Reading an antibody interface against a Streptomyces DUF1272 protein

Our target is a DUF1272 domain-containing protein from Streptomyces, or possibly one domain of it: MPLEMRDRCERCGGPLLIQTSSARICSYECTFCVSCSDAMQDTCPHCGGELVTRPRRAPSATVEPTISHPDR

Our starting binder is an antibody Fv: VH: EVKLVESGGGLVQPGGSLRLSCATSGFTFSNYHMAWVRQPPGKALEWLAFIMSKADEETTDYSASVKGRFTISRDNSQSILYLQMNTLRAEDSATYYCARYNSGLFALDYWGQGTLVTVSA VL: QVLMTQTPLSLPVSLGDQASISCRSSQSLKYEYGTLELEWYLQKPGQSPKLLIYKNSNRASGVPDRFSGSGSGTDFTLKISRVEAEDLGVYYCFQTQQSPHTFGGGTKLEIK

Structure prediction before any mutation:
Amino acid sequence: MPLEMRDRCERCGGPLLIQTSSARICSYECTFCVSCSDAMQDTCPHCGGELVTRPRRAPSATVEPTISHPDR
Amino acid sequence: EVKLVESGGGLVQPGGSLRLSCATSGFTFSNYHMAWVRQPPGKALEWLAFIMSKADEETTDYSASVKGRFTISRDNSQSILYLQMNTLRAEDSATYYCARYNSGLFALDYWGQGTLVTVSA
Amino acid sequence: QVLMTQTPLSLPVSLGDQASISCRSSQSLKYEYGTLELEWYLQKPGQSPKLLIYKNSNRASGVPDRFSGSGSGTDFTLKISRVEAEDLGVYYCFQTQQSPHTFGGGTKLEIK
């Protein structure tokens, strides 16, 4: 299953951009902006687990690259 | 010392435009979310919009009352917050405040003195 | 959008009285993921608003201990144990849990 790309900080409601934001997530995918995560010392308020940087979604995730990777 | 100073208010006709500025000093502006809040004379405070910090990509959100007509923006190099107000109506007449979200508290910890906007035929 | 309803709209008191101001939200502010993002502000006549209470129950720096905030879910209360003249003005609750962030309609604390 693909990662759930929530588009709002779950603490302050601030919009998060799935392609560019450095959003933070816990293992249950609760999602926070950088400012909220820093204020919570990278600790999820729901589960108590760590908050880590969420991977950004590439703009063309459903389109195969037109160039091959050299060392595949 | 944290300071926020609004400017750009004045008298404008319905349908007109104004741009408000909030000059800030005493803190690293780019690290903070910022808001505009207005208050019509003798009435309640109304939150209008915020813009997130540089680290959070300066994304924005608006109250329904101004969405599509007002644009919040920031110049992090000059430490200035802006509000572009288009298609002004009589009900937009108010004192407009800029305010800073505290990064640790997420409350509006510092406010400017406000700038008055009067929309009158 | 979360609507914040304050009661009463006007609260006349004598100096030294206890005052209690209510704020009700249209949706639960019980954060499934942690903190209550509910604040109280005081606006004295002719002044900008000033933060009194953050995270429902914590006093901002320099705020006297006669101010206390409490509540959960949809019902929140600001209490002033002994009203002083400098406490007069309009009190606003404010939620920052969901965008748009929203103020209550205000409660004017005034002398009888």

The site takes in a target loop running from R8 to P15, the nearby C33, a helical stretch from V34 to M40, and H46 in another loop. Binder residues carry HC or LC, for heavy or light chain, and residues without a prefix belong to the target. Numbering is sequential along each chain, rather than by an antibody scheme.

All the complexes here are computer models, and every binding outcome is a prediction drawn from them, not a measurement. Each candidate is made from the best design so far, the incumbent, and compared with it.

We begin with HC D56E and LC Y31F. HC D56, in CDR-H2, lies against C33 and V34 and hydrogen-bonds to the V34 and S35 backbone and the S35 side chain. LC Y31 hydrogen-bonds to the E10 backbone. Predicted affinity is far lower, and no reliable pose emerges. Glutamate may overreach a site fitted to aspartate, and phenylalanine lacks tyrosine's hydroxyl, but we cannot separate the effects.

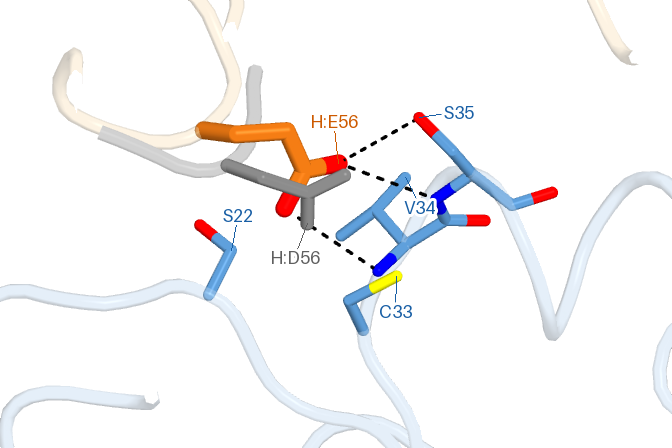
HC D56E is shown near S22, C33, V34 and S35, with the old side chain gray, the new one orange and target residues blue. Throughout, dashed lines are the polar contacts of just the one model drawn; the text counts only contacts that most of the models share.

Next come HC M52T and LC Y33H. The methionine rests on G14 and C33, the tyrosine on E10 and H46. This candidate is predicted to bind much more weakly, and its placement is uncertain. Both replacements are smaller and may leave surface uncovered.

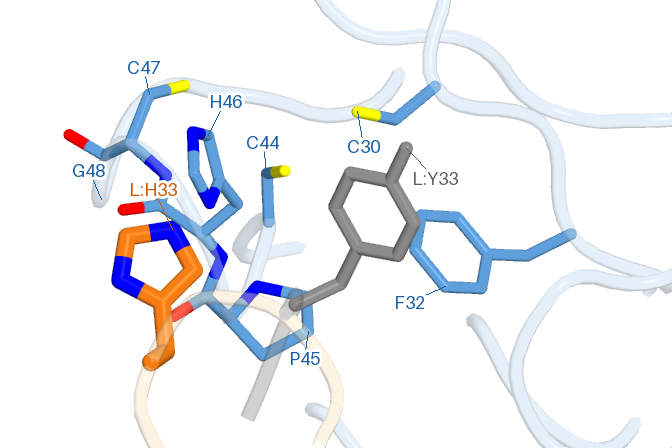
LC Y33H is overlaid on the earlier pose, near C30, F32, P45 and H46.

Now take HC F106Y, LC Y33F and LC S99E. HC F106, in CDR-H3, contacts C12, S35 and C36, LC Y33 meets E10 and H46, and LC S99 sits against G13. The candidate comes out far behind in the prediction, with no trustworthy complex to inspect. Adding a hydroxyl, removing another, or putting a charge against the target loop could each be responsible.

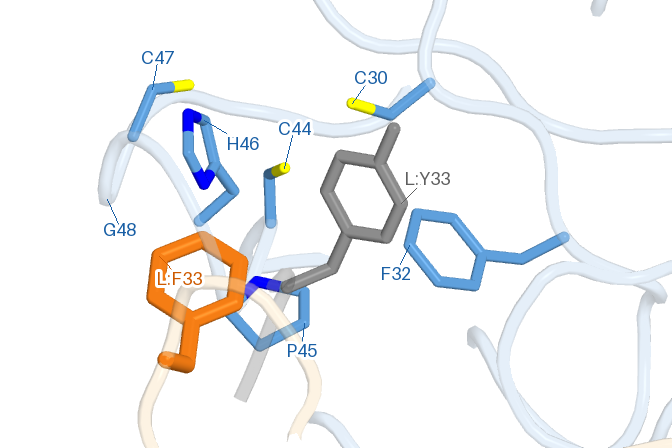
LC Y33F is placed on the earlier pose, beside C30, F32, P45 and H46.

HC D56E returns, with HC T59V and LC Q97W. HC D56 holds C33 through S35 as before. HC T59 hydrogen-bonds to the P15 backbone and touches P15 and L17, while LC Q97 only grazes R11, C12 and G13. Predicted affinity is again much lower, and the model cannot settle on a pose. Valine has no hydroxyl to offer and tryptophan may crowd the loop, though the lengthened aspartate remains a suspect. The starting design is still the incumbent.

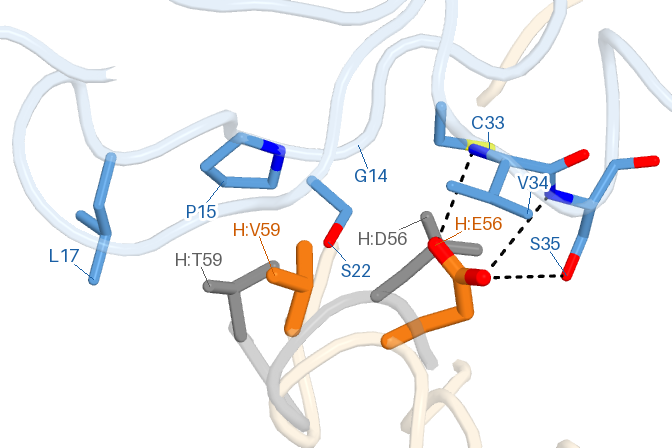
HC D56E and HC T59V are shown with P15, L17, C33, V34 and S35.

Consider HC H33L alone, in CDR-H1, where histidine brushes C33 and S35. The candidate is predicted to bind more tightly and becomes the incumbent. Leucine itself only skims C12 and S35. However, HC M52 now reaches C12 and the HC G104 backbone hydrogen-bonds to R11, while HC E57 leaves S21. The benefit may be indirect, with the neighbors settling onto the target loop.

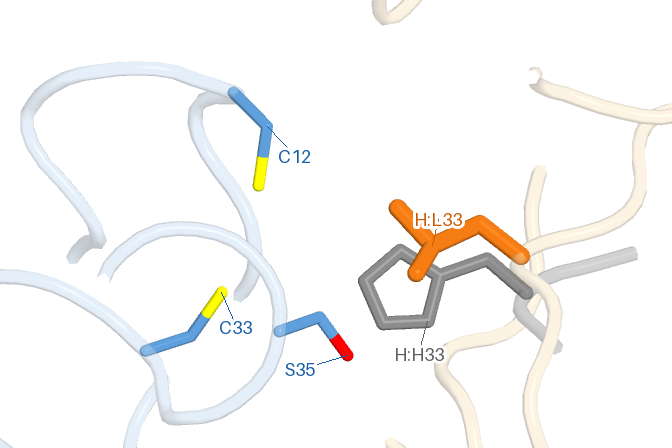
HC H33L is shown beside C12, C33 and S35.

On that background we make HC S103E, LC G34N and LC S99G. HC S103 lightly touches A39, LC G34 shares a backbone hydrogen bond with P45, and LC S99 lies on G13. Predicted affinity is lower, so the incumbent stays. HC E103 makes a backbone hydrogen bond to R11, but LC N34 loses the bond to P45, LC G99 hardly reaches G13, and HC F106 leaves C36. Those losses plausibly outweigh the gain.

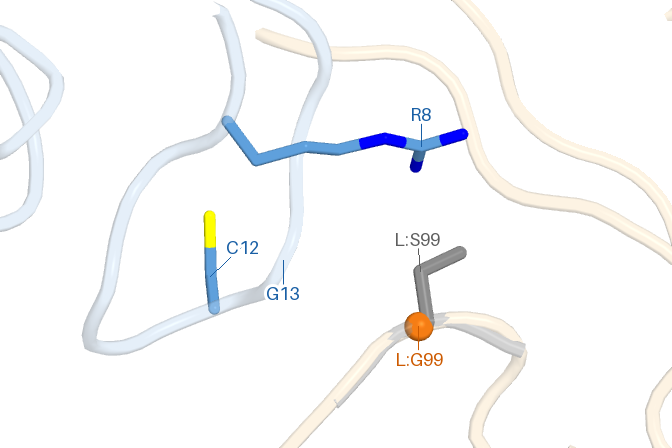
LC S99G is shown near R8, C12 and G13.

The next mutation is HC G104E, at the glycine whose backbone bonds to R11. It comes out behind in the prediction and is dropped. The glutamate lies against A39, and the bond to R11 is gone. HC Y101 gains packing on C12 and LC E37 on R11, but HC F50 loses G14 and P15, and LC S99 loses G13. Adding a side chain here seems to shift how the target loop is held.

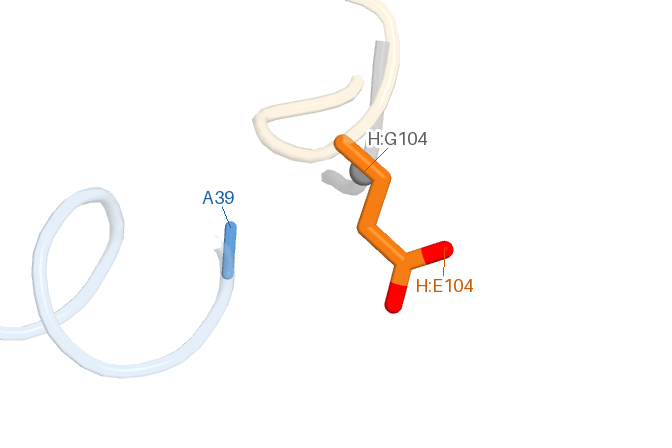
HC G104E is shown next to A39.

Then we pair HC F50T with HC L105W. The phenylalanine covers G14 and P15, and the leucine just reaches R11. The pair is predicted to bind far more weakly, with no dependable pose, and we discard it. Glycine leaves backbone exposed for a flat ring to cover, which threonine would do poorly, but the bulky tryptophan could also be the cause.

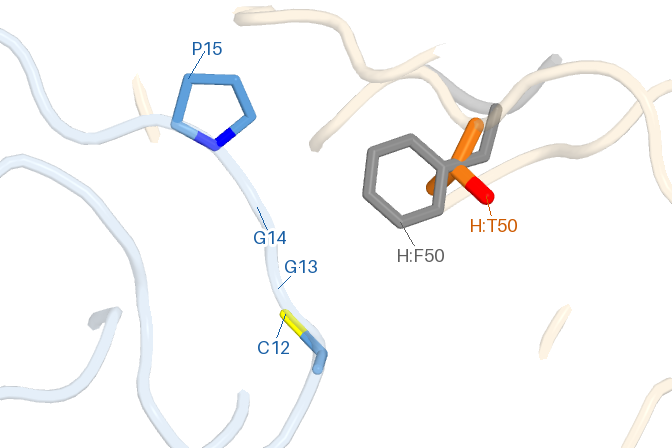
HC F50T is shown by C12, G13, G14 and P15.

Now HC L33H restores the original histidine, alongside HC F106M. In the incumbent, the leucine skims C12 and S35, and the phenylalanine presses on R11 and C36. Predicted affinity is much higher, and this becomes the incumbent. HC M106 packs against C12, HC H33 makes only light contact, and HC S103 gains a backbone hydrogen bond to R11 and contact with S35. This design differs from the start only by HC F106M, so in that setting the predicted gain belongs to methionine. Its flexibility may help CDR-H3 fit between the target's loop and helix.

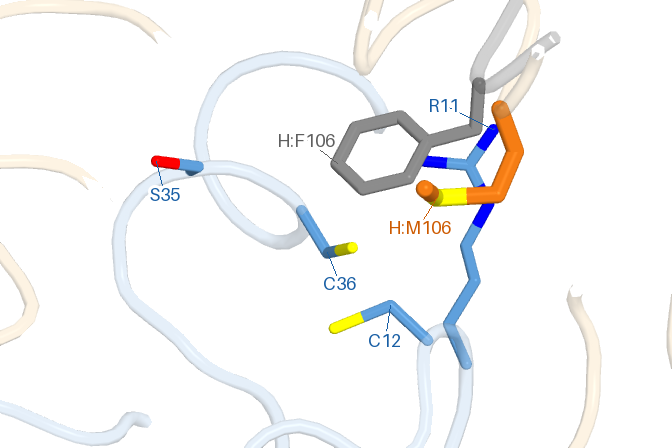
HC F106M is shown among R11, C12, S35 and C36.

HC S103P changes the serine that has just made those contacts with R11 and S35. This candidate is predicted to bind more weakly and is set aside. Proline keeps both contacts and adds C36 and A39. HC H33, HC F50 and HC Y101 close on C12, but HC M106 loses it, and HC F50 leaves G14 and P15. Perhaps the rigid proline reshapes CDR-H3 in a way that does not suit this methionine.

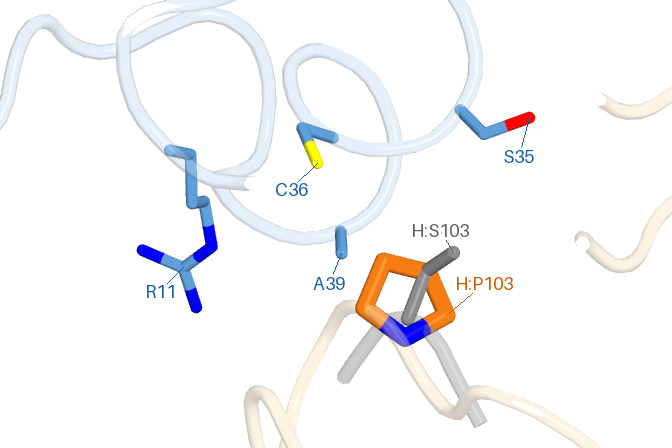
HC S103P is shown with R11, S35, C36 and A39.

Next is HC D56V alone, replacing the aspartate that contacts C33 and bonds to V34 and S35. It comes out far behind in the prediction, without a credible pose. Here the position is isolated. A carboxylate can accept hydrogen bonds from exposed backbone amides at the start of a helix, and valine's side chain cannot, which probably explains the loss.

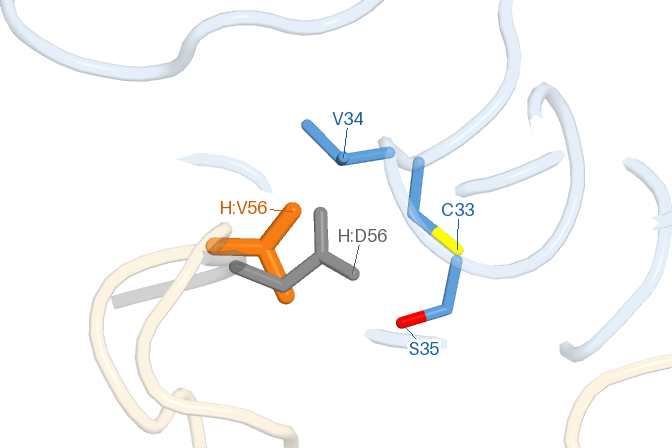
HC D56V is superimposed on the earlier pose, by C33, V34 and S35.

We turn to HC A55I, LC Y31T and LC S99T. The alanine touches V34, the tyrosine has no stable contact in this incumbent, and the serine rests on G13. Predicted affinity is far lower. HC I55 still meets V34, LC T31 grazes E10, and LC T99 hydrogen-bonds to R8 and the G13 backbone. But the salt bridge from LC E37 to R11 disappears, LC E32 approaches the like-charged E10, and HC F50 and HC S103 lose P15 and S35 respectively. The poorer charge pairing may cost more than the new bonds return.

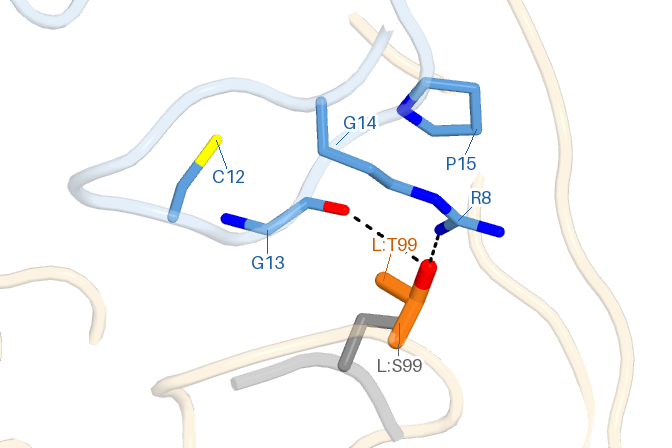
LC S99T is shown with R8, C12, G13, G14 and P15.

Another candidate combines HC D56V, LC Y33V and LC K55Y. The aspartate grips the start of the helix, the tyrosine lies on H46, and the lysine sits near the similarly positive R11. It is predicted to bind much more weakly, and its pose is unresolved. HC D56V alone produced a large predicted loss, so we learn little about the light-chain mutations. The HC F106M design remains the incumbent.

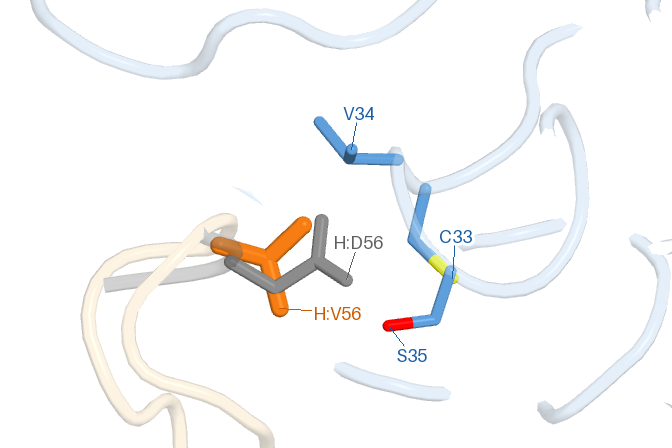
HC D56V is set onto the earlier pose, next to C33, V34 and S35.

Now we combine HC S103P, HC M106F and LC L38V. The serine contacts R11 and S35, the methionine contacts C12, and the leucine has no lasting contact with the target. The candidate comes out ahead in the prediction and takes over as incumbent. HC P103 lies on S35 and C36, and HC F106 spans R11, C36, A39 and M40. HC H33 and HC F50 gain C12, and HC D61 meets P15 as HC F50 leaves it. The HC G104 bond to R11 goes, but so does the close approach of LC K55 to that arginine. Proline may work better beside phenylalanine than beside methionine. LC V38 makes no steady contact, yet we cannot exclude an indirect contribution.

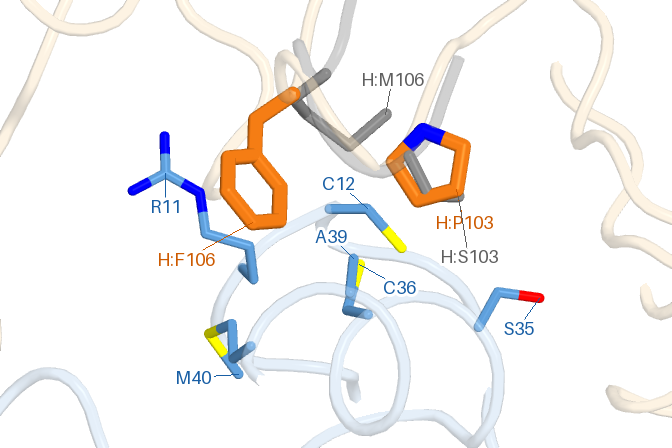
HC M106F and HC S103P are shown with R11, C12, S35, C36, A39 and M40.

From there we try LC Y31M, where tyrosine now lies against R6 and E10. Predicted affinity is about the same, and the incumbent stays. Methionine keeps E10 but not R6, and HC F106 loses A39. This position apparently does not require a ring.

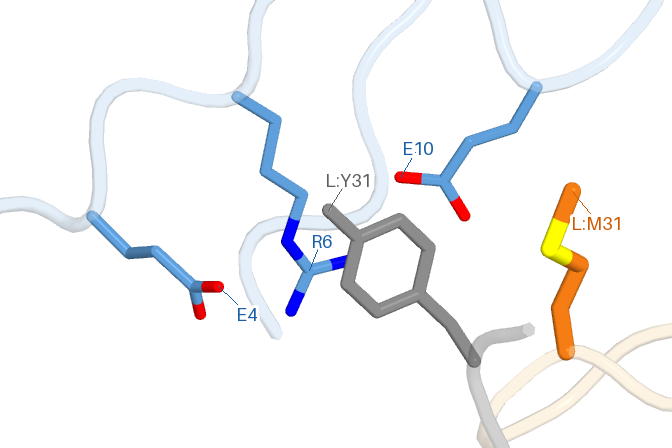
LC Y31M is shown near E4, R6 and E10.

The best design overall carries just HC S103P and LC L38V relative to the start. It is predicted to bind much more tightly than the starting Fv, with a confidently modeled interface.

Its sequence is: VH: EVKLVESGGGLVQPGGSLRLSCATSGFTFSNYHMAWVRQPPGKALEWLAFIMSKADEETTDYSASVKGRFTISRDNSQSILYLQMNTLRAEDSATYYCARYNPGLFALDYWGQGTLVTVSA VL: QVLMTQTPLSLPVSLGDQASISCRSSQSLKYEYGTLEVEWYLQKPGQSPKLLIYKNSNRASGVPDRFSGSGSGTDFTLKISRVEAEDLGVYYCFQTQQSPHTFGGGTKLEIK

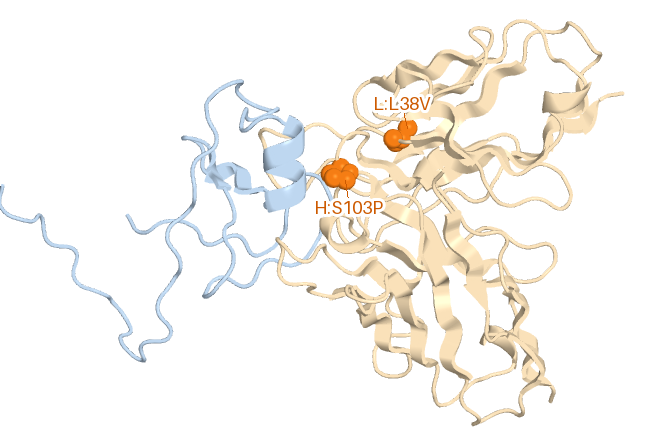
The whole final complex is shown with the target pale blue, the binder pale orange and side chains that differ from the start as orange spheres.

So what does this target want? The predictions favor aspartate at HC 56, supported by HC S53, bonding to the start of the target helix. They favor covering C12 and G14 with aromatic and hydrophobic side chains such as HC F50 and HC M52, with HC T59 bonding to the P15 backbone. In CDR-H3 they favor a hydrophobic residue at HC 106 matched to its neighbor: methionine with HC S103, or phenylalanine with HC P103 in the presence of LC V38.

The best model also pairs HC D61 with R8 and LC E37 with R11, bonds LC H101 to the C12 backbone, and lays LC Y33 across Y28, C30 and H46, though none of these is tested alone. LC 31 accepts tyrosine or methionine. The predictions argue against valine at HC 56, glutamate at HC 104 and HC P103 beside HC M106, and less certainly against lengthening HC D56 or shrinking the residues that cover the target loop.